# Redesigning a minibinder against a HicB domain-containing protein

The target, a HicB domain-containing protein from Companilactobacillus, or possibly one domain of it: MAEKKFLLRLDEELYQKVAEKAEADNRSVNKYIVHLLQQNTKETTFENRQFVGQTIKGSEILTDSGLVSVSGIYYRYIIADSTPVDPTGLYTILGATGNILTLQLIK

The starting 79-residue binder: MSEEERREILEEFREKLAERLEIYADNFEIQREPFKKLAKKMPIEEAREEFAKSVASLINLMIEDIEELTEEYEERLNQ

Backbone model:
Amino acid sequence: MAEKKFLLRLDEELYQKVAEKAEADNRSVNKYIVHLLQQNTKETTFENRQFVGQTIKGSEILTDSGLVSVSGIYYRYIIADSTPVDPTGLYTILGATGNILTLQLIK
Amino acid sequence: MSEEERREILEEFREKLAERLEIYADNFEIQREPFKKLAKKMPIEEAREEFAKSVASLINLMIEDIEELTEEYEERLNQ
């Protein structure tokens, strides 16, 4: 496996928060940080290449089920700004992680 | 390439494949929720067709994902 090593400095409070989250997720701190970096680099995941930039009508968001239909497939979602779903609105997909799409109202 | 290097590449492939399959297992389970709701609101045959379409679409997406992963590791094994 080709790996690049570098020194990462974190203040103690940030390290403790990351360590707690890694433990809750059953991962080492290193694996957890790598996971976060992968989630935030849209070019590295299959899901992001498939979904980011697509638009969805608010009427296609099933708020009672917590699901959205994209290309005939149902996914879980979160609204990036945490506002209620507007059924008359238009949303874009900002990102995808596994089964969860992050949606943002654009009009 | 050494036998040990080859084994490491194959083990990495197996680990990544397992992660992808876990995601798809969850995705397939998610498709059951819309089917349950549709079956209450329409003839069962129509609900079944919609469910079958969702599953078929997800299967095609899964195949594309796994083919891409397999090609990546085939290239690494041939280097």
């Amino acid at each position: 496996m080709a790996e690049k090593k570098f020194l990462l400095r974190l203040d103690e409070e940030l390290y403790q928060k990351v360590a707690e989250k890694a433990e809750a997720d059953n991962r080492s701190v290193n694996k957890y940080i790598v996971h976060l970096l992968q989630q935030n680099t849209k070019e590295t995941t299959f899901e992001n290449r498939q979904f980011v930039g697509q638009t969805i009508k608010g009427s296609e968001i099933l708020t009672d089920s917590g699901l959205v239909s994209v290309s005939g497939i149902y996914y879980r979602y979160i609204i990036a700004d945490s506002t209620p779903v507007d059924p008359t609105g238009l949303y874009t997909i900002l990102g995808a992680t596994g089964n969860i799409l992050t949606l943002q109202l654009i009009k | 390439m050494s036998e040990e290097e080859r084994r490491e590449i194959l083990e990495e492939f197996r680990e990544k494949l397992a992660e992808r399959l876990e995601i798809y297992a969850d995705n397939f389970e998610i498709q059951r929720e819309p089917f349950k709701k549709l079956a209450k609101k329409m003839p069962i045959e129509e609900a079944r067709e919609e469910f079958a379409k969702s599953v078929a679409s997800l299967i095609n997406l899964m195949i594309e994902d796994i083919e891409e992963l397999t090609e990546e590791y085939e290239e690494r094994l041939n280097q």

The target site combines a helical patch around Phe46 and Arg49, strand residues Ile73 to Arg76, and loops carrying Asp64 and Asn99. The binder meets it with two helices. All structures and binding effects here come from computation rather than experiment. Each step changes the current lead, the best binder so far.

## N27Y and I30S

Problem: Could N27Y with I30S boost binding?

Solution: No, predicted binding falls sharply. In helix 1, Asn27 hydrogen-bonds to target Asn99, while Ile30 nestles among target Leu67, Tyr74, Arg76 and Asn99. The variant cannot be placed reliably, so lost hydrophobic packing is only a possible cause.

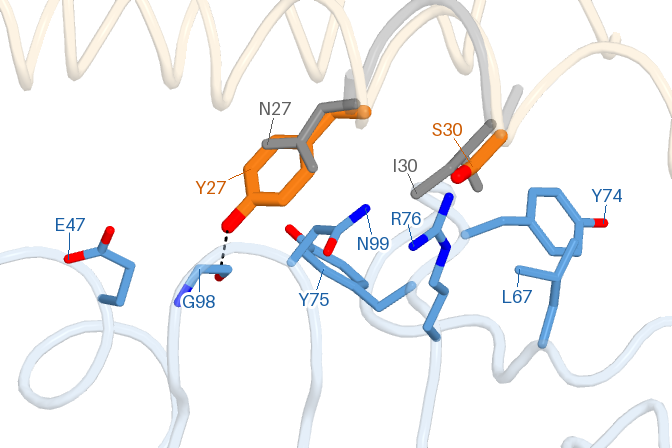
N27Y and I30S near target Tyr74, Arg76 and Asn99, with old side chains gray, new ones orange and target residues blue. Throughout, dashed lines are the polar contacts of just the one model drawn; the text counts only contacts that most of the models share.

## E8I, D65Y and E68L

Problem: What verdict do E8I, D65Y and E68L earn?

Solution: Unfavourable; modelled binding goes down. In helix 2, position 68 trades its salt bridge with target Arg49 for contact with target Phe46, which position 65 still touches. Extra hydrophobic surface there may not compensate for leaving the arginine. Position 8 stays unengaged.

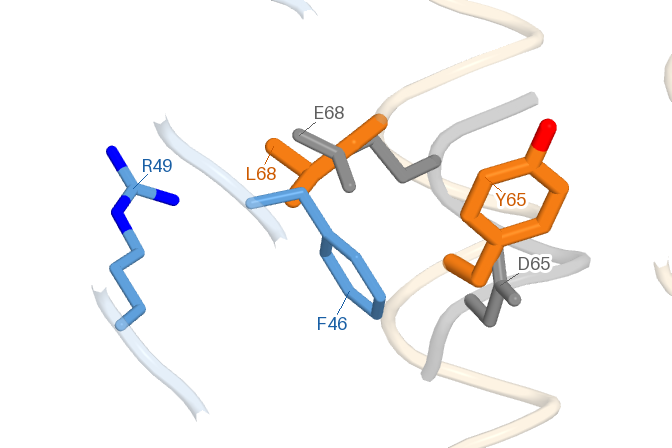
E68L and D65Y beside target Phe46 and Arg49.

## K16E, P34A and S57R

Problem: In what direction, if any, would K16E, P34A and S57R move binding?

Solution: Upward, by prediction, making this the current lead. Previously unengaged, position 16 forms a salt bridge with target Lys42. Arg57 adds target Gly72 to serine's Ile73 contact. Ala34 keeps target Tyr74 but loses Leu67, and removing proline may steady helix 1. Their individual contributions are unknown.

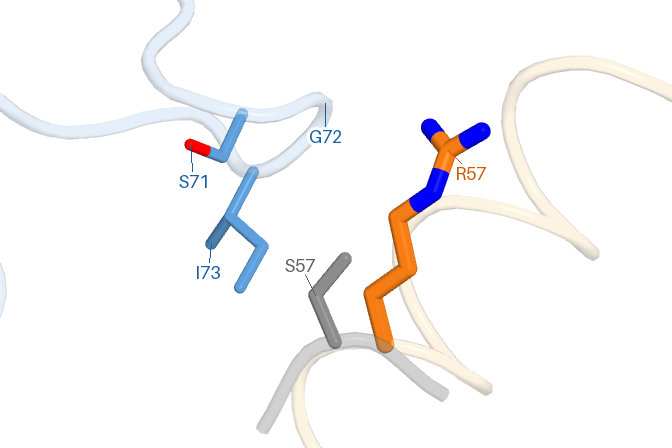
S57R beside target Ser71, Gly72 and Ile73.

## E8Y, S54L and D65L

Problem: Would E8Y, S54L and D65L make the current lead bind any differently?

Solution: Yes, far more weakly in the model. Tyr8 loses a salt bridge to target Lys31. Leu54 leaves target Tyr74 and only grazes Gly72 and Ile73, while Leu65 retains target Phe46. The binder shifts, breaking salt bridges to target Arg76 and Asp64, which probably adds to the cost.

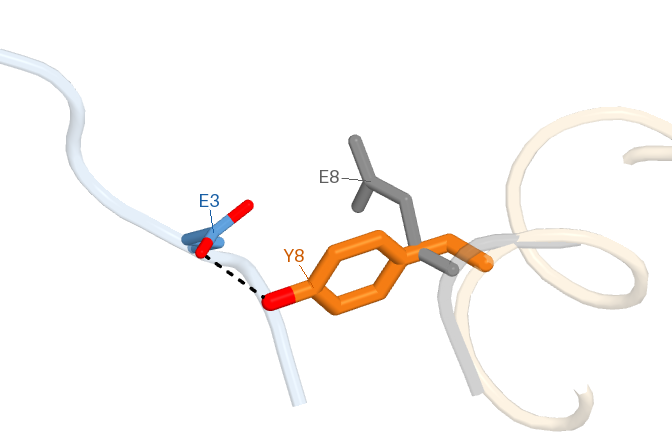
E8Y with target Glu3, the old binder overlaid on the new pose.

## E50K, R57S and D65S

Problem: Does the E50K, R57S, D65S variant lose affinity?

Solution: No, predicted affinity is roughly preserved, and the current lead stays. Lys50 loses the hydrogen bond to target Tyr74, and Ser57 releases target Gly72. In possible compensation, Ser65 hydrogen-bonds to target Glu47, where aspartate faced a like charge.

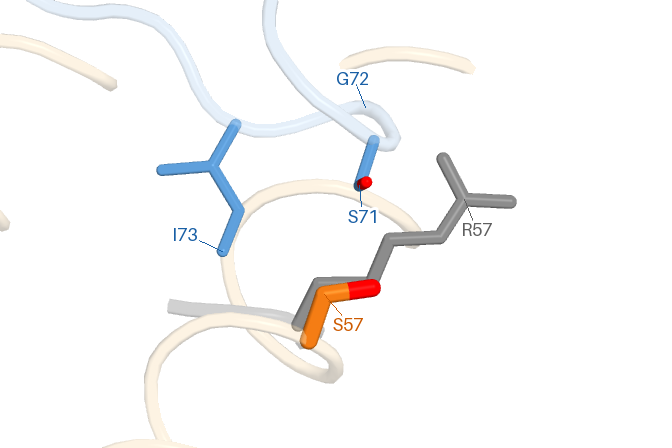
R57S beside target Ser71, Gly72 and Ile73.

## A34M, E50M and L61F

Problem: Should I expect A34M, E50M and L61F to leave binding intact, or change it?

Solution: Expect it essentially intact; the changes are not kept. Met34 adds target Leu62 and Leu67, and Phe61 adds target Glu47 and Phe51. This wider packing may be offset by losing Glu50's hydrogen bond to target Tyr74 and Lys41's salt bridge to target Asp64.

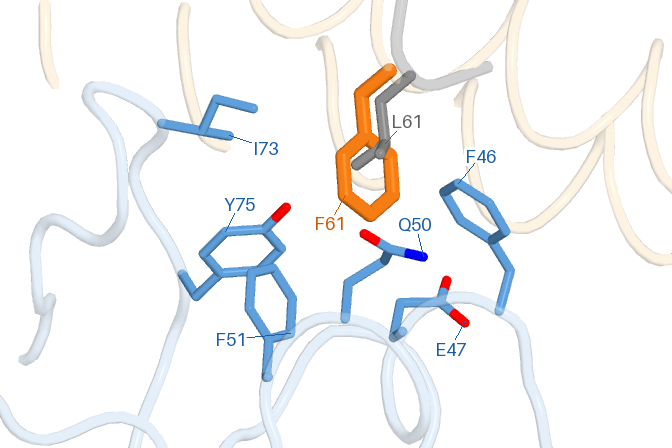
L61F among target Phe46, Glu47, Gln50 and Phe51.

## E4Q and N27V

Problem: Could E4Q with N27V strengthen binding?

Solution: No, the pair is predicted to reduce it. Val27 touches target Tyr75 and Asn99, but its nonpolar side chain cannot keep asparagine's hydrogen bond. Binder Leu61 and Glu64 also leave target Phe46. Gln4 loses only a faint contact with target Lys31.

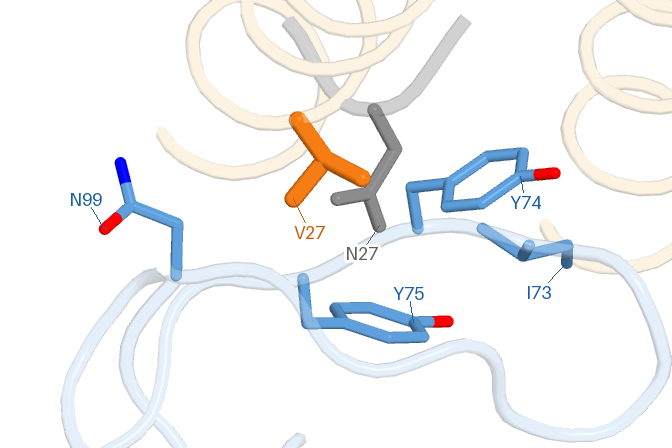
N27V near target Tyr75 and Asn99.

## E33V, L38W and R57M

Problem: How would you judge E33V, L38W and R57M?

Solution: Unfavourably; computed binding drops. Val33 gives up a salt bridge with target Arg76 and contact with target Leu67. That apparently outweighs Trp38's new hydrogen bond to target Tyr74 and Met57's added reach to target Ser71.

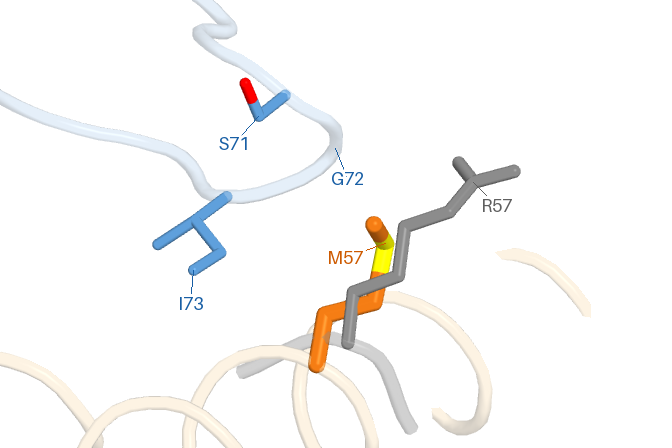
R57M beside target Ser71, Gly72 and Ile73.

## K37E and E68W

Problem: Which way, if any, would K37E and E68W move binding?

Solution: Upward in the model, and this becomes the current lead. Trp68 replaces the salt bridge to target Arg49 by lying against that residue, plausibly because aromatic rings suit arginine's flat, charged group. Position 37 still touches target Ser65. Binder Asp26 and the Ile23 backbone gain hydrogen bonds to target Asn99.

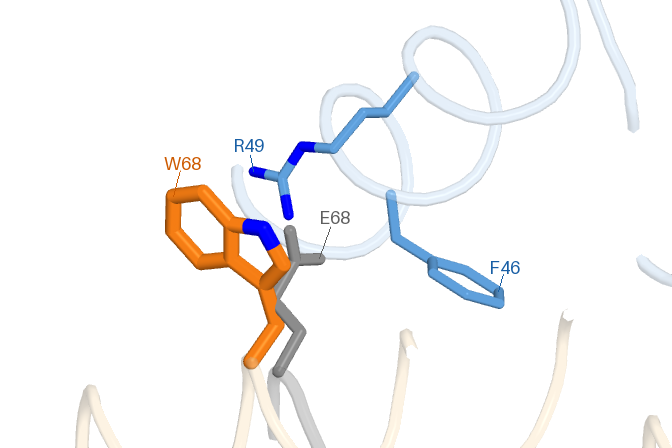
E68W beside target Phe46 and Arg49.

## R20P and N27M

Problem: Would the binder hold on any differently with R20P and N27M?

Solution: Yes, more weakly, by prediction. Pro20 loses arginine's contact with target Phe46 and may distort helix 1. Met27 picks up that phenylalanine, but the binder shifts, pulling Ser54 off target Tyr74 and Leu58 off target Ile73.

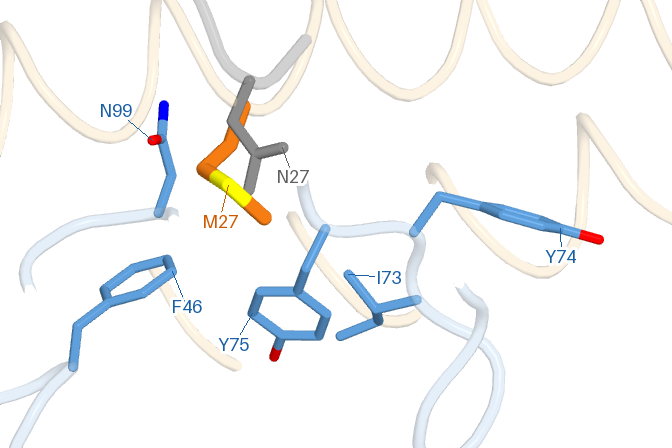
N27M near target Phe46, Tyr75 and Asn99.

## E12Y, R20V and S54H

Problem: Do E12Y, R20V and S54H cost affinity?

Solution: Yes, modelled affinity falls. Val20 no longer reaches target Phe46, and binder Ile23 leaves target Gly98. These losses may outweigh His54 adding target Gly72 alongside Tyr74. Position 12 remains peripheral.

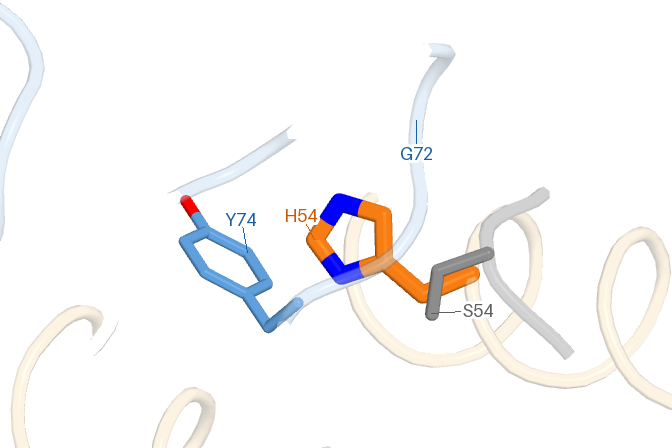
S54H beside target Gly72 and Tyr74.

## D26Y and L38M

Problem: Should D26Y and L38M preserve binding, or change it?

Solution: Expect a large change for the worse. Tyr26 rests against target Asn99 without aspartate's hydrogen bond. Met38 keeps contact with target Tyr74, but binder Glu50 loses its hydrogen bond there. Packing seems a poor substitute for these polar links.

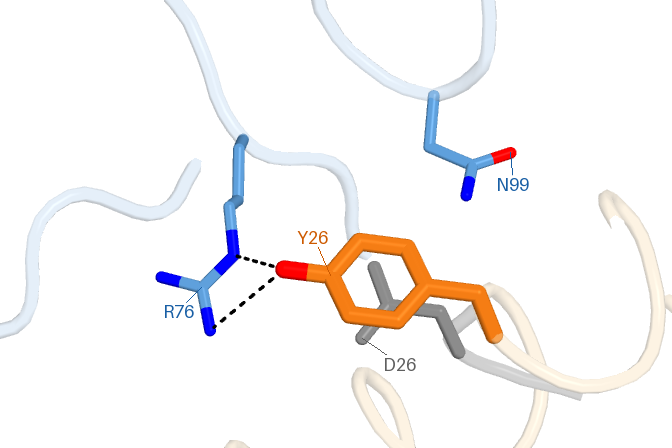
D26Y near target Arg76 and Asn99.

## E22R, N27G and E64A

Problem: Could E22R, N27G and E64A boost binding?

Solution: Yes, predicted binding rises, and this becomes the current lead. Gly27 only brushes target Asn99, whereas asparagine lay against it and target Tyr75. Positions 22 and 64 lack steady contacts before and after. Contacts do not explain the gain, though the binder shifts, perhaps using the room glycine leaves.

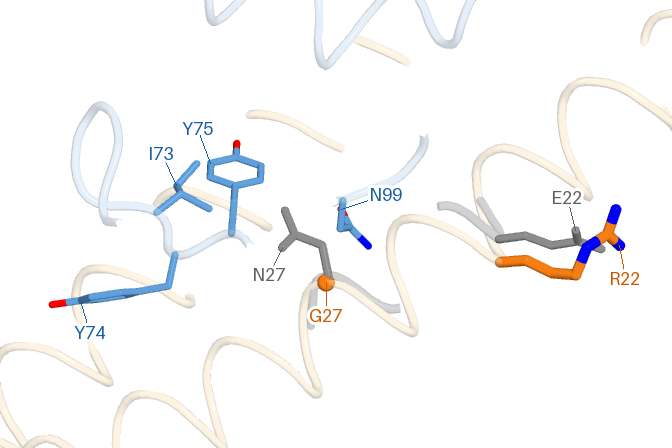
N27G and E22R, with target Tyr75 and Asn99.

## G27T, I30Q and K41R

Problem: What is the verdict on G27T, I30Q and K41R?

Solution: Unfavourable; computed binding declines. The binder shifts, with Thr27 hydrogen-bonding to target Asn99 and Gln30 to the target Arg76 backbone. However, Gln30 leaves target Tyr74, Ile23 loses its backbone bond to target Asn99, and Arg41 swaps the salt bridge with target Asp64 for contacts with target Ile61 and Leu62. The new interactions seem worth less than those displaced.

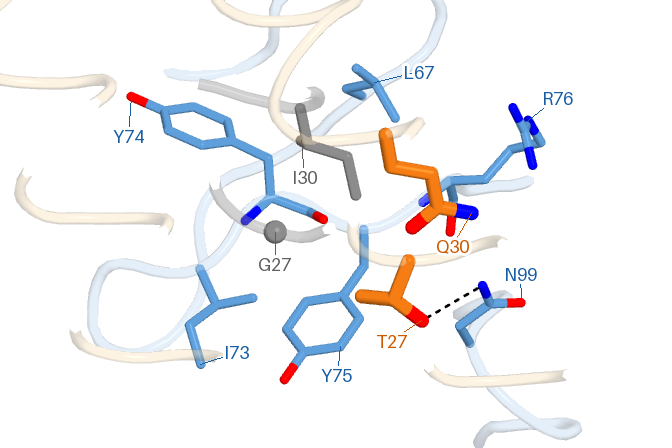
I30Q and G27T near target Tyr74, Arg76 and Asn99.

## G27P, I30V and E50D

Problem: In what direction, if any, would G27P, I30V and E50D take binding?

Solution: Steeply downward, by prediction. Pro27 presses against target Asn99, which the shorter Val30 no longer reaches, and binder Ile23 loses target Gly98 and Asn99. Asp50 keeps the hydrogen bond to target Tyr74. Proline disturbing helix 1 is a plausible cause.

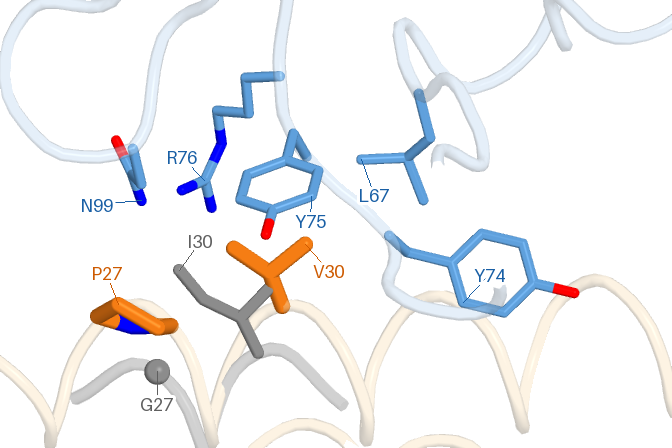
I30V and G27P near target Tyr74, Arg76 and Asn99, the old binder overlaid on the new pose.

## R20S, E37N and L61F

Problem: Would R20S, E37N and L61F make the current lead bind differently?

Solution: Yes, more weakly in the model. Ser20 removes a like charge near target Arg49, and Asn37 retains target Ser65. Position 61 moves from target Gln50 to Ile73. The binder shifts, separating Ile30 from target Tyr75 and Ser54 from target Tyr74, which may explain the loss.

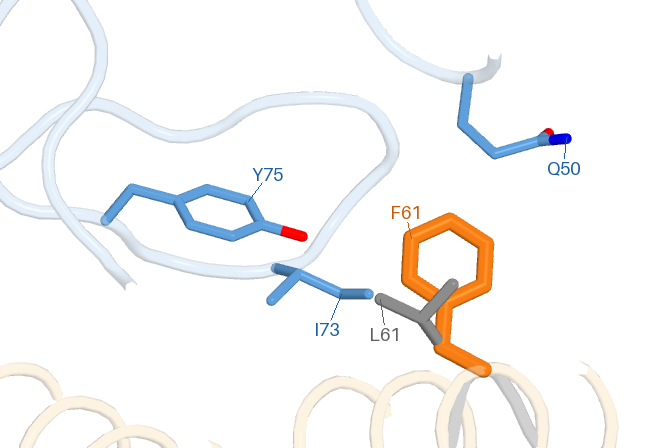
L61F near target Gln50, Ile73 and Tyr75, the old binder overlaid on the new pose.

## What the target wants

The best design carries K16E, E22R, N27G, P34A, K37E, S57R, E64A and E68W, and is predicted to bind far better than the start: MSEEERREILEEFREELAERLRIYADGFEIQREAFKELAKKMPIEEAREEFAKSVARLINLMIADIEWLTEEYEERLNQ

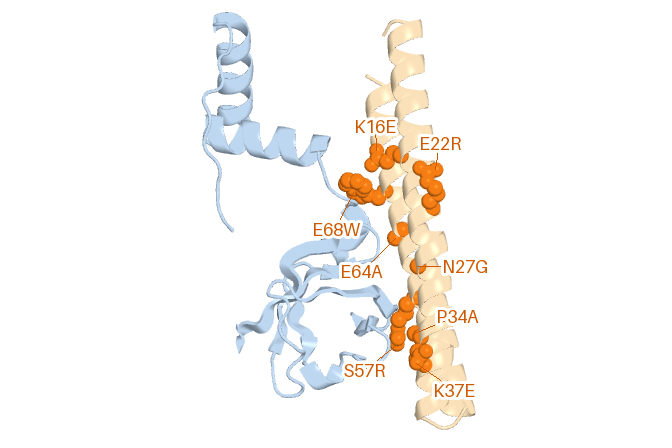
The final complex, with the target pale blue, the binder pale orange and changed side chains as orange spheres.

Because changes come in groups, preferences at single positions are inferences. On helix 1, the predictions favour hydrophobic Ile30 against the target strand, with Asp26 and the Ile23 backbone hydrogen-bonding to target Asn99, and tiny Gly27 nearby. Acidic Glu33 pairs with target Arg76, and basic Lys41 with target Asp64. Target Tyr74 takes hydrogen bonds from binder Gln31 and Glu50, and packing from Ala34, Leu38 and Ser54.

Further along helix 2, they favour the long side chains of Arg57 and Leu58 against target Ile73, and aromatic Trp68 against target Arg49. They disfavour designs with proline at binder position 20 or 27, bulk at 27 or 54, a polar residue at 30, or hydrophobic replacements for Asp26 and Glu33.